Target, the HTH-type transcriptional regulator and antitoxin HipB from Rhodocyclales: MQKLISASQLQQAIVARRKKLRLSQAEVALKLGLSQSRYSQVEADPALLAFDRLLLLTASLGLELHIGIKDEQPQAPAAMGPRRAKW

Starting antibody Fv: VH: QVQLQESGPGLVKPSETLSLTCTVSGGSKIDGGTILGWIRQPPGKGLEWIGSILIGVSTGYNPSLKSRVTISVDTSKNQFSLKMNSMTAADTAVYYCARLQFVAPDDNSDDMDSYIPYWGQGTLVTVSS VL: QSALTQPPSVSGAPGQRVAISCTGSSANIGLGRLVHWYQQLPRTAPKLLIYGRNKRPSGVPDRFSGSQSGTSASLVITGLQPEDEADYFCQSSDYRSTPTVFGTGTKVTVL

The site spans a helix carrying Leu30 and Lys31, the loop after it, and another helix running from Asp52 to Ser60. Target residues have no prefix, while binder residues carry H: or L: for the heavy or light chain, numbered sequentially along each. All structures and outcomes here are model predictions, untested by experiment.

At the start, H:Asp31 forms a salt bridge with Lys31, and H:Leu54, H:Phe102 and H:Met112 gather around Leu56. CDR-H3 hydrogen-bonds to Leu30, Gly33 and Arg53, and L:Tyr95 to Asp52. Each step edits the template, the best design so far, and is compared with it.

Q: Does H:G33R/H:D111Q make the binder less effective in the model?

A: Yes, far less, and no reliable pose emerges. H:Gly33 in CDR-H1 lies just against Lys31, Leu56, Ala59 and Ser60, where a long, positive arginine may not fit. H:Asp111 in CDR-H3 bonds to Arg53 through its backbone, which glutamine could also do, though without the negative charge. Either edit could be responsible.

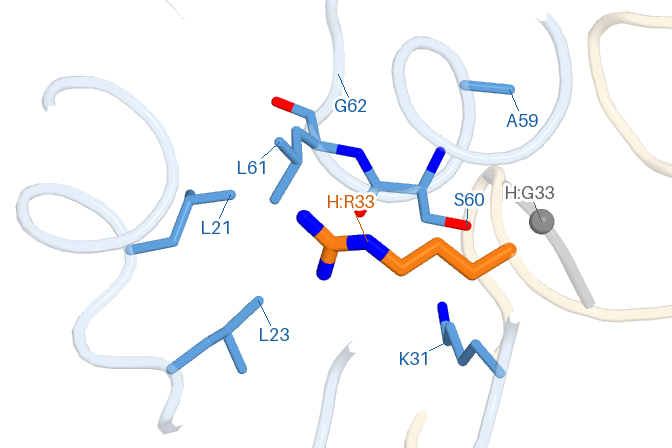
H:G33R laid onto the template's pose near Lys31, Ala59 and Ser60, with the old side chain gray, the new one orange and target residues blue. The close-ups each come from a single predicted structure, whose polar contacts are dashed; a bond that most other predictions lack is treated as absent in the text.

Q: How is predicted binding affected by H:G33T/H:I55S/L:Y95F?

A: Very negatively, and the model cannot place the binder with confidence. Threonine adds a branched side chain at H:33, serine shrinks a CDR-H2 residue that brushes Ala59, and phenylalanine lacks the hydroxyl that L:Tyr95 offers Asp52. Both replacements of H:Gly33 accompany large losses, suggesting tight space, though neither is tested alone.

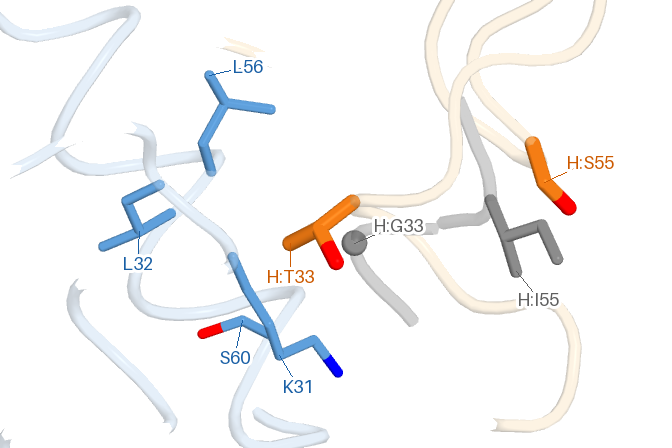
H:G33T and H:I55S, with target Lys31, Leu32, Leu56 and Ser60.

Q: Could you check whether the H:I30L/H:Q101N version is predicted to bind better than the template?

A: Yes, it is the better binder in the model and becomes the template. H:30 in CDR-H1 has no lasting contact either way. In CDR-H3, the shorter H:Asn101 gives up glutamine's hydrogen bond to the Leu30 backbone and only grazes that residue. The pose shifts: H:Asp110 loses its backbone bond to Arg53, while H:Asp107 now hydrogen-bonds to Ser35 and Arg38 and rests against the arginine. This new foothold may outweigh the losses.

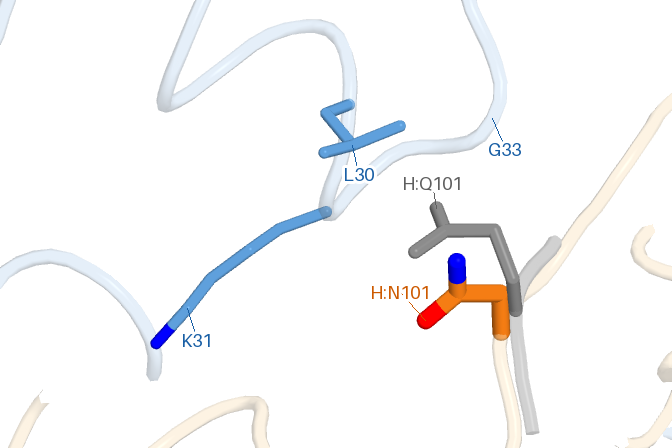
H:Q101N, with target Leu30, Lys31 and Gly33.

Q: Tell me plainly whether H:G32N/H:G56Y/H:M112D helps or harms predicted binding.

A: It harms it badly, leaving no trustworthy pose. H:Gly32 bonds to Lys31 through its backbone and H:Gly56 skims Ala59, so both edits add bulk close to the target. H:Met112 lies against Asp52, Arg53 and Leu56, where aspartate would replace a flexible, greasy chain with a charge like that of Asp52. Any of these could explain the loss.

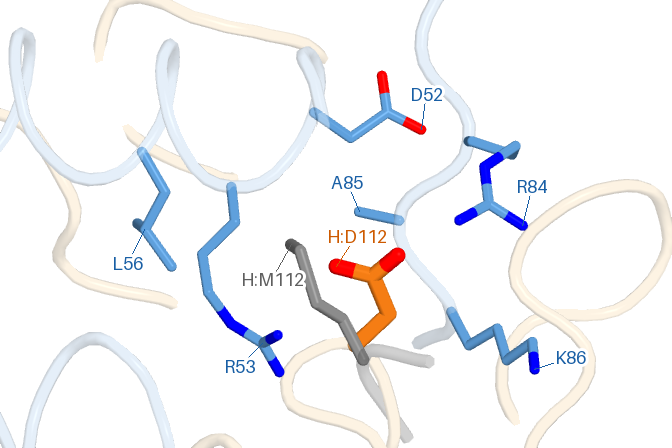
H:M112D laid onto the template's pose, near Asp52, Arg53 and Leu56.

Q: Tell me whether H:D107K affects modelled binding.

A: It seems to: predicted binding weakens sharply, with no dependable pose. H:Asp107 hydrogen-bonds to the side chain and backbone of Ser35, and holds Arg38 by packing and a backbone bond. Lysine cannot accept hydrogen bonds as a carboxylate does, and it brings a positive charge beside the arginine. This lone edit suggests that the foothold matters.

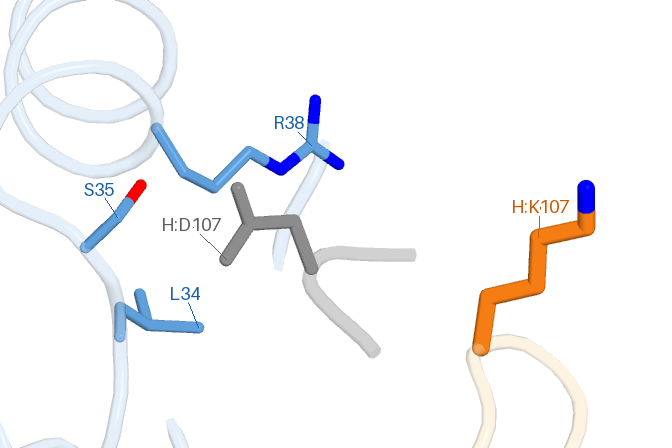
H:D107K laid onto the template's pose, near Leu34, Ser35 and Arg38.

Q: Does H:N108D/H:D111I make the binder less effective in the model?

A: Yes, less effective. H:108 in CDR-H3 only brushes Arg38 as either residue, and H:Ile111 keeps the backbone bond to Arg53. The contacts do not explain the drop, though losing a negative charge near Arg53 might contribute.

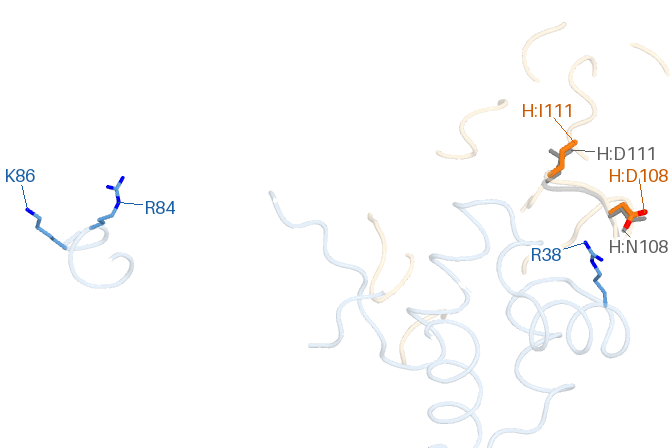
H:D111I and H:N108D, with target Arg38, Arg84 and Lys86.

Q: How is predicted binding affected by H:T59G?

A: Negatively. H:Thr59 in CDR-H2 has no stable contact with the target. With glycine the pose shifts, and this position grazes Lys86 and Trp87 at the target's C-terminus. Removing a branched side chain may loosen the loop for little in return.

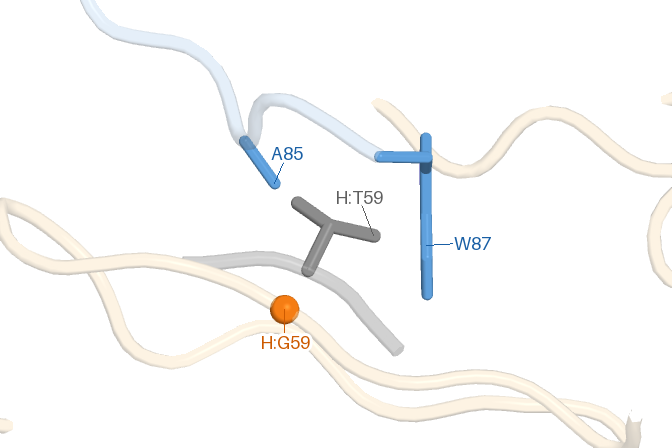
H:T59G, with target Ala85 and Trp87.

Q: Could you check whether the H:S58P/H:F102Y/H:S114D version is predicted to bind better than the template?

A: No, it is predicted to be far poorer, and its pose is uncertain. H:Phe102 sits against Leu56, and tyrosine would bring a polar hydroxyl to that nonpolar contact. Neither serine steadily touches the target, but proline could distort CDR-H2, and aspartate adds charge to an already acidic CDR-H3. These effects cannot be separated.

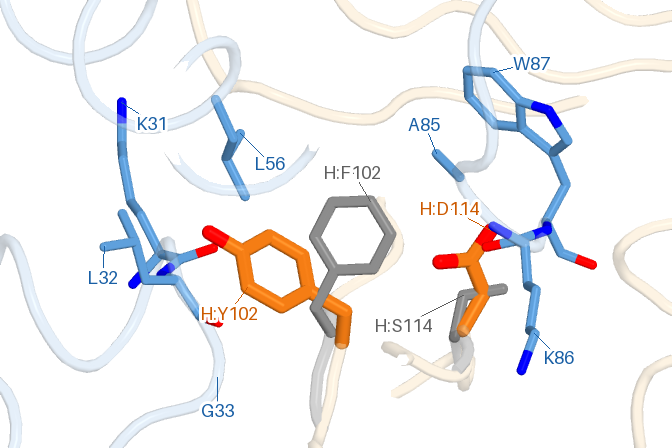
H:F102Y and H:S114D laid onto the template's pose, with target Leu32, Gly33, Leu56 and Lys86.

Q: Tell me plainly whether H:D107S/H:D110N/L:R33Y helps or harms predicted binding.

A: It harms it greatly, and no convincing complex is found. Serine shortens and neutralizes H:Asp107 beside Ser35 and Arg38, while asparagine neutralizes H:Asp110, which rests on Ala50. L:Arg33 in CDR-L1 has no regular contact. Given the lysine result, losing H:Asp107 is a plausible cause, though the other edits may add to it.

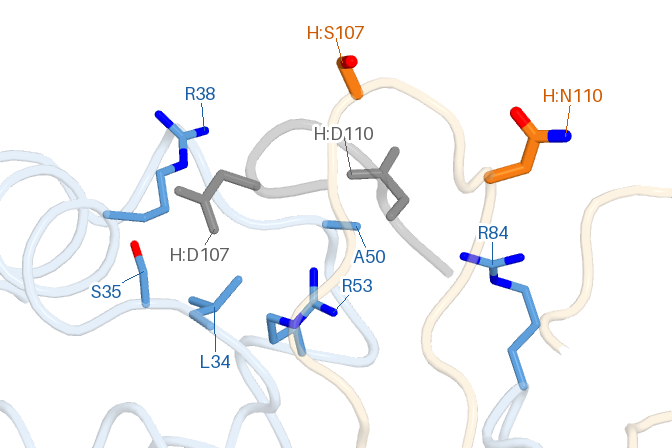
H:D110N and H:D107S laid onto the template's pose, with target Ser35, Arg38, Ala50 and Arg53.

Q: Tell me whether L:D94V affects modelled binding.

A: It seems to: predicted binding improves, and this becomes the template. Neither residue at this CDR-L3 position keeps in contact with the target. Elsewhere, H:Ala104 regains the starting design's backbone-to-backbone bond with Gly33, while H:Asp107 loses its bond to the Ser35 backbone. The benefit is probably indirect, perhaps through how CDR-L3 settles against CDR-H3.

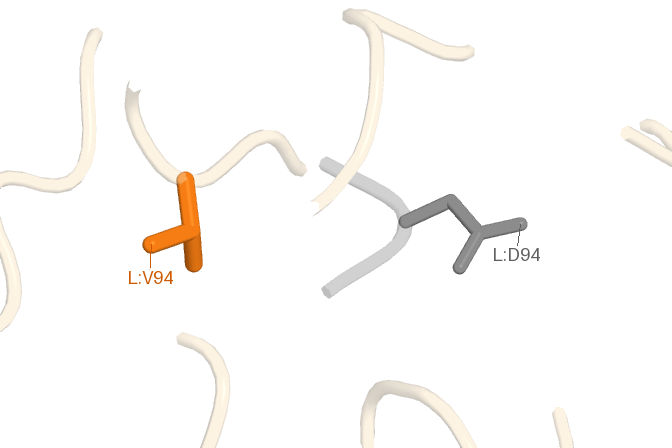
L:D94V, with the old binder laid onto the new pose and no target residue close enough to draw.

Q: Does H:N108D/H:D113N/H:S114I make the binder less effective in the model?

A: Yes, less effective. None of the new CDR-H3 residues holds the target, but the pose shifts. H:Phe102 now meets Gly33, H:Ala104 meets Leu34, and the H:Asp110 backbone bonds to Arg53. In exchange, H:Asp31 and H:Gly32 lose their salt bridge and hydrogen bond to Lys31, and H:Ala104 loses its bond to Gly33. Those polar anchors appear to be worth more than their replacements.

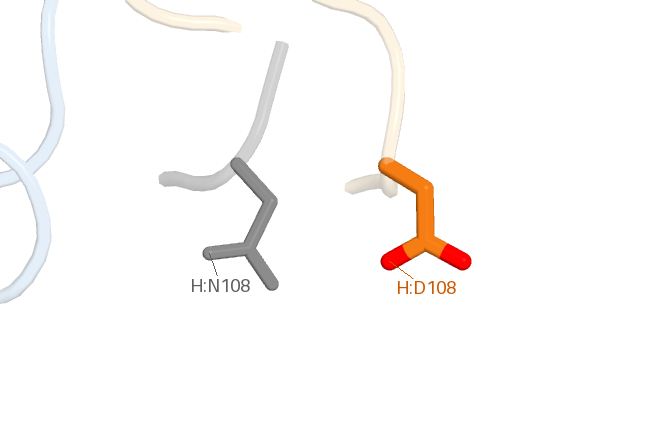
H:N108D, with the old binder laid onto the new pose and no target residue within drawing range.

Q: How is predicted binding affected by L:T98K?

A: Negatively. This CDR-L3 position has no consistent contact before or after. H:Asp107 recovers its bond to the Ser35 backbone, but L:Tyr95 no longer lies against Asp52. The long, charged lysine may disturb the loop that presents the tyrosine.

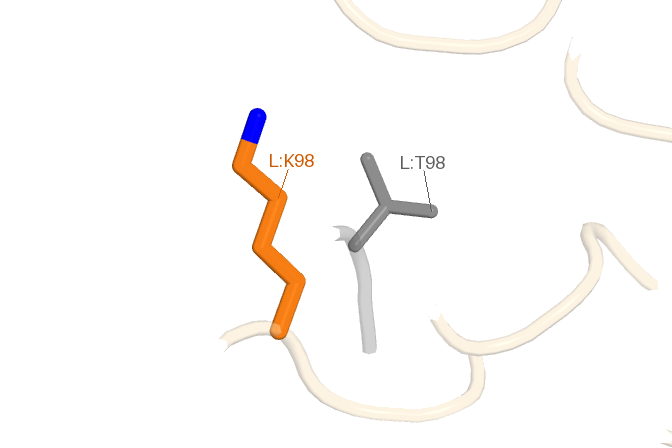
L:T98K, with no target residue near enough to be shown.

Q: Could you check whether the H:N101Q/H:A104S/H:S114I version is predicted to bind better than the template?

A: Yes, the model favors it, and it becomes the template. The pose shifts, and the restored H:Gln101 reaches the Leu30 backbone again. H:Ser104 keeps the backbone-to-backbone bond with Gly33, and its small hydroxyl adds hydrogen bonds to the Gly33 backbone and Arg53. H:Ile114 makes no steady contact. The added bonds plausibly explain the gain, but no single edit can claim it.

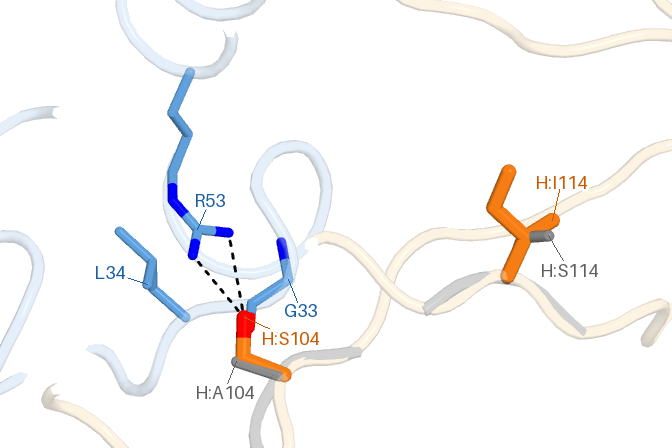
H:A104S and H:S114I, with target Gly33, Leu34 and Arg53.

Q: Tell me plainly whether H:S58F helps or harms predicted binding.

A: It harms it. Neither serine nor phenylalanine at this CDR-H2 position engages the target steadily, so the contacts offer no explanation. A large nonpolar ring without a partner may simply be a burden.

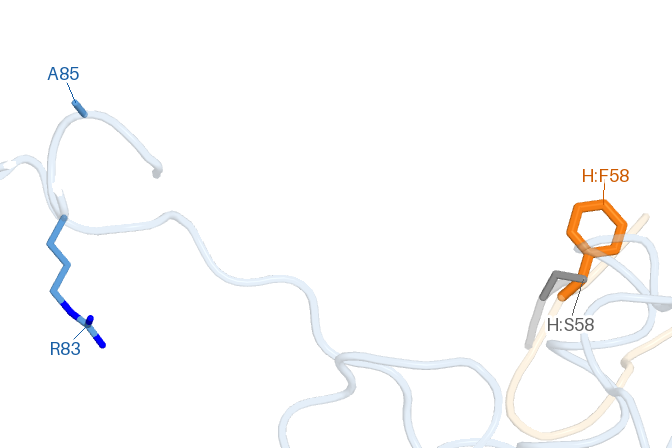
H:S58F, with target Arg83 and Ala85.

Q: Tell me whether H:V103T/H:D111I affects modelled binding.

A: It seems to: predicted binding weakens. H:Thr103 skims Gly33 as valine does and also grazes Arg53, while H:Ile111 again keeps the backbone bond to Arg53. However, H:Ser104 loses its bond to Arg53, and L:Arg96 stops packing against Asp52. Both designs carrying H:D111I fall behind, hinting that the aspartate contributes more than its backbone, though it never changes alone.

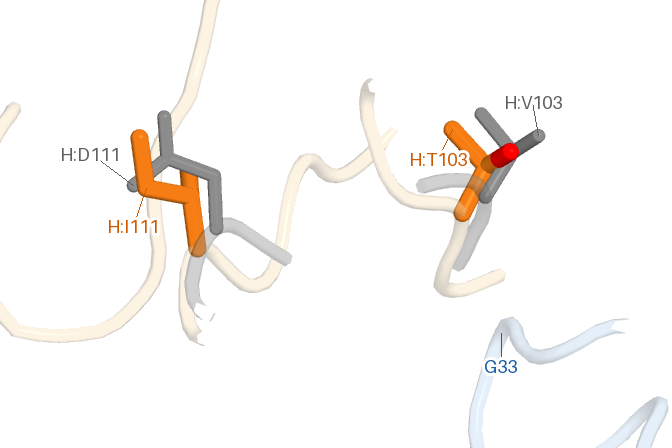
H:D111I and H:V103T, with target Gly33.

Q: Does L:R96K make the binder less effective in the model?

A: No, it is about equally effective, and the template stays. L:Arg96 in CDR-L3 lies against Asp52 and forms a salt bridge with it. Lysine gives up the packing but keeps the bridge, suggesting that the positive charge is what counts.

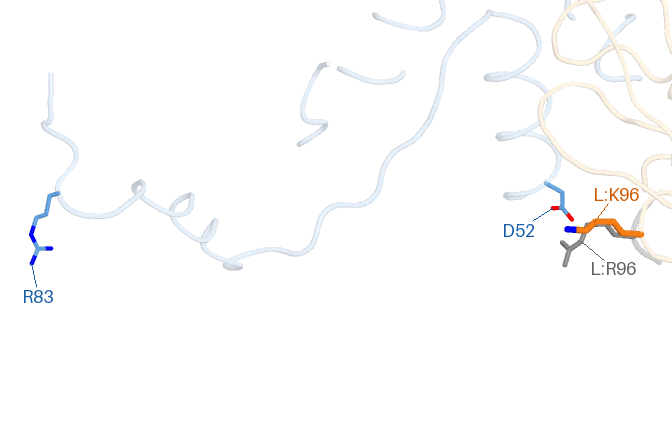
L:R96K, with target Asp52 and Arg83.

Q: How is predicted binding affected by H:F102T/H:V103Q/H:M112Y?

A: Very negatively, with no credible pose. Threonine removes the H:Phe102 ring from Leu56, and glutamine lengthens H:103 beside Gly33. Tyrosine puts a rigid ring where H:Met112 fits against Asp52, Arg53 and Leu56. Disrupting the nonpolar cover of Leu56 is a likely cause, although the edits are not separated.

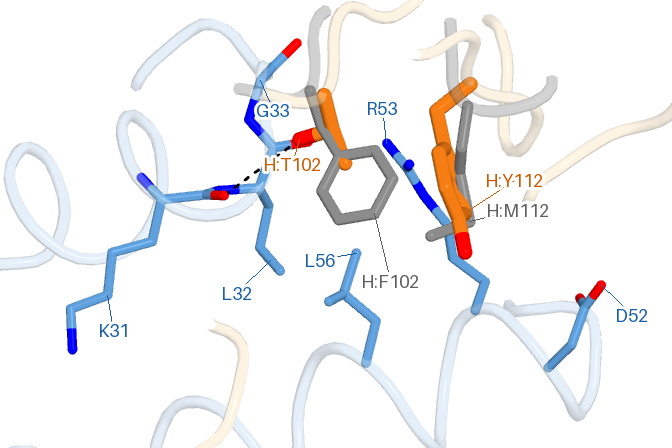
H:F102T and H:M112Y laid onto the template's pose, with target Gly33, Asp52, Arg53 and Leu56.

The best design overall comes from step 13 and is predicted to bind far better than the start, with a confidently modelled interface. It carries H:I30L/H:A104S/H:S114I/L:D94V, with H:101 back at glutamine.

Final sequences: VH: QVQLQESGPGLVKPSETLSLTCTVSGGSKLDGGTILGWIRQPPGKGLEWIGSILIGVSTGYNPSLKSRVTISVDTSKNQFSLKMNSMTAADTAVYYCARLQFVSPDDNSDDMDIYIPYWGQGTLVTVSS VL: QSALTQPPSVSGAPGQRVAISCTGSSANIGLGRLVHWYQQLPRTAPKLLIYGRNKRPSGVPDRFSGSQSGTSASLVITGLQPEDEADYFCQSSVYRSTPTVFGTGTKVTVL

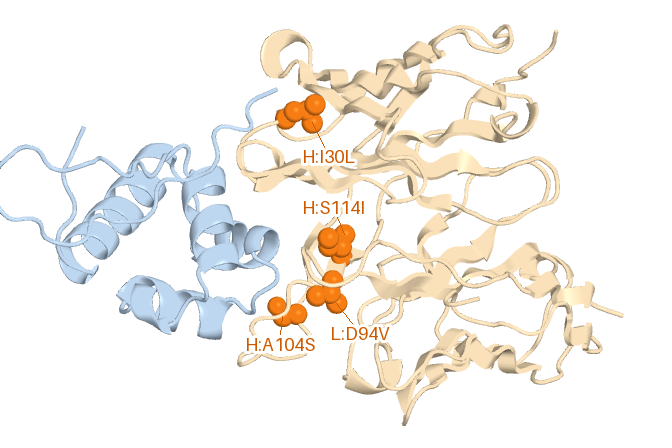
The whole final complex, with the target pale blue, the binder pale orange and side chains that differ from the start as orange spheres.

The predictions favor a nonpolar center, with H:Leu54, H:Phe102 and H:Met112 on Leu56 and H:Val57 on Leu55. Around it they favor matched charges: H:Asp31 for Lys31, H:Asp107 beside Ser35 and Arg38, and arginine or lysine at L:96 for Asp52, with L:Tyr95 packed alongside. The best design also bonds to the target's backbone, with glutamine at H:101 reaching Leu30 and a small hydroxyl at H:104 linking Gly33 and Arg53. The CDR-H3 backbone holds Arg53 at H:Ser109 and H:Asp111.

Single edits argue against lysine at H:107 or L:98, glycine at H:59 and phenylalanine at H:58. Combined edits, less conclusively, argue against enlarging the glycines at H:32, H:33 and H:56, or replacing H:Phe102, H:Asp111 or H:Met112. Positions outside the interface matter too: the predictions favor valine over aspartate at L:94, though neither steadily touches the target.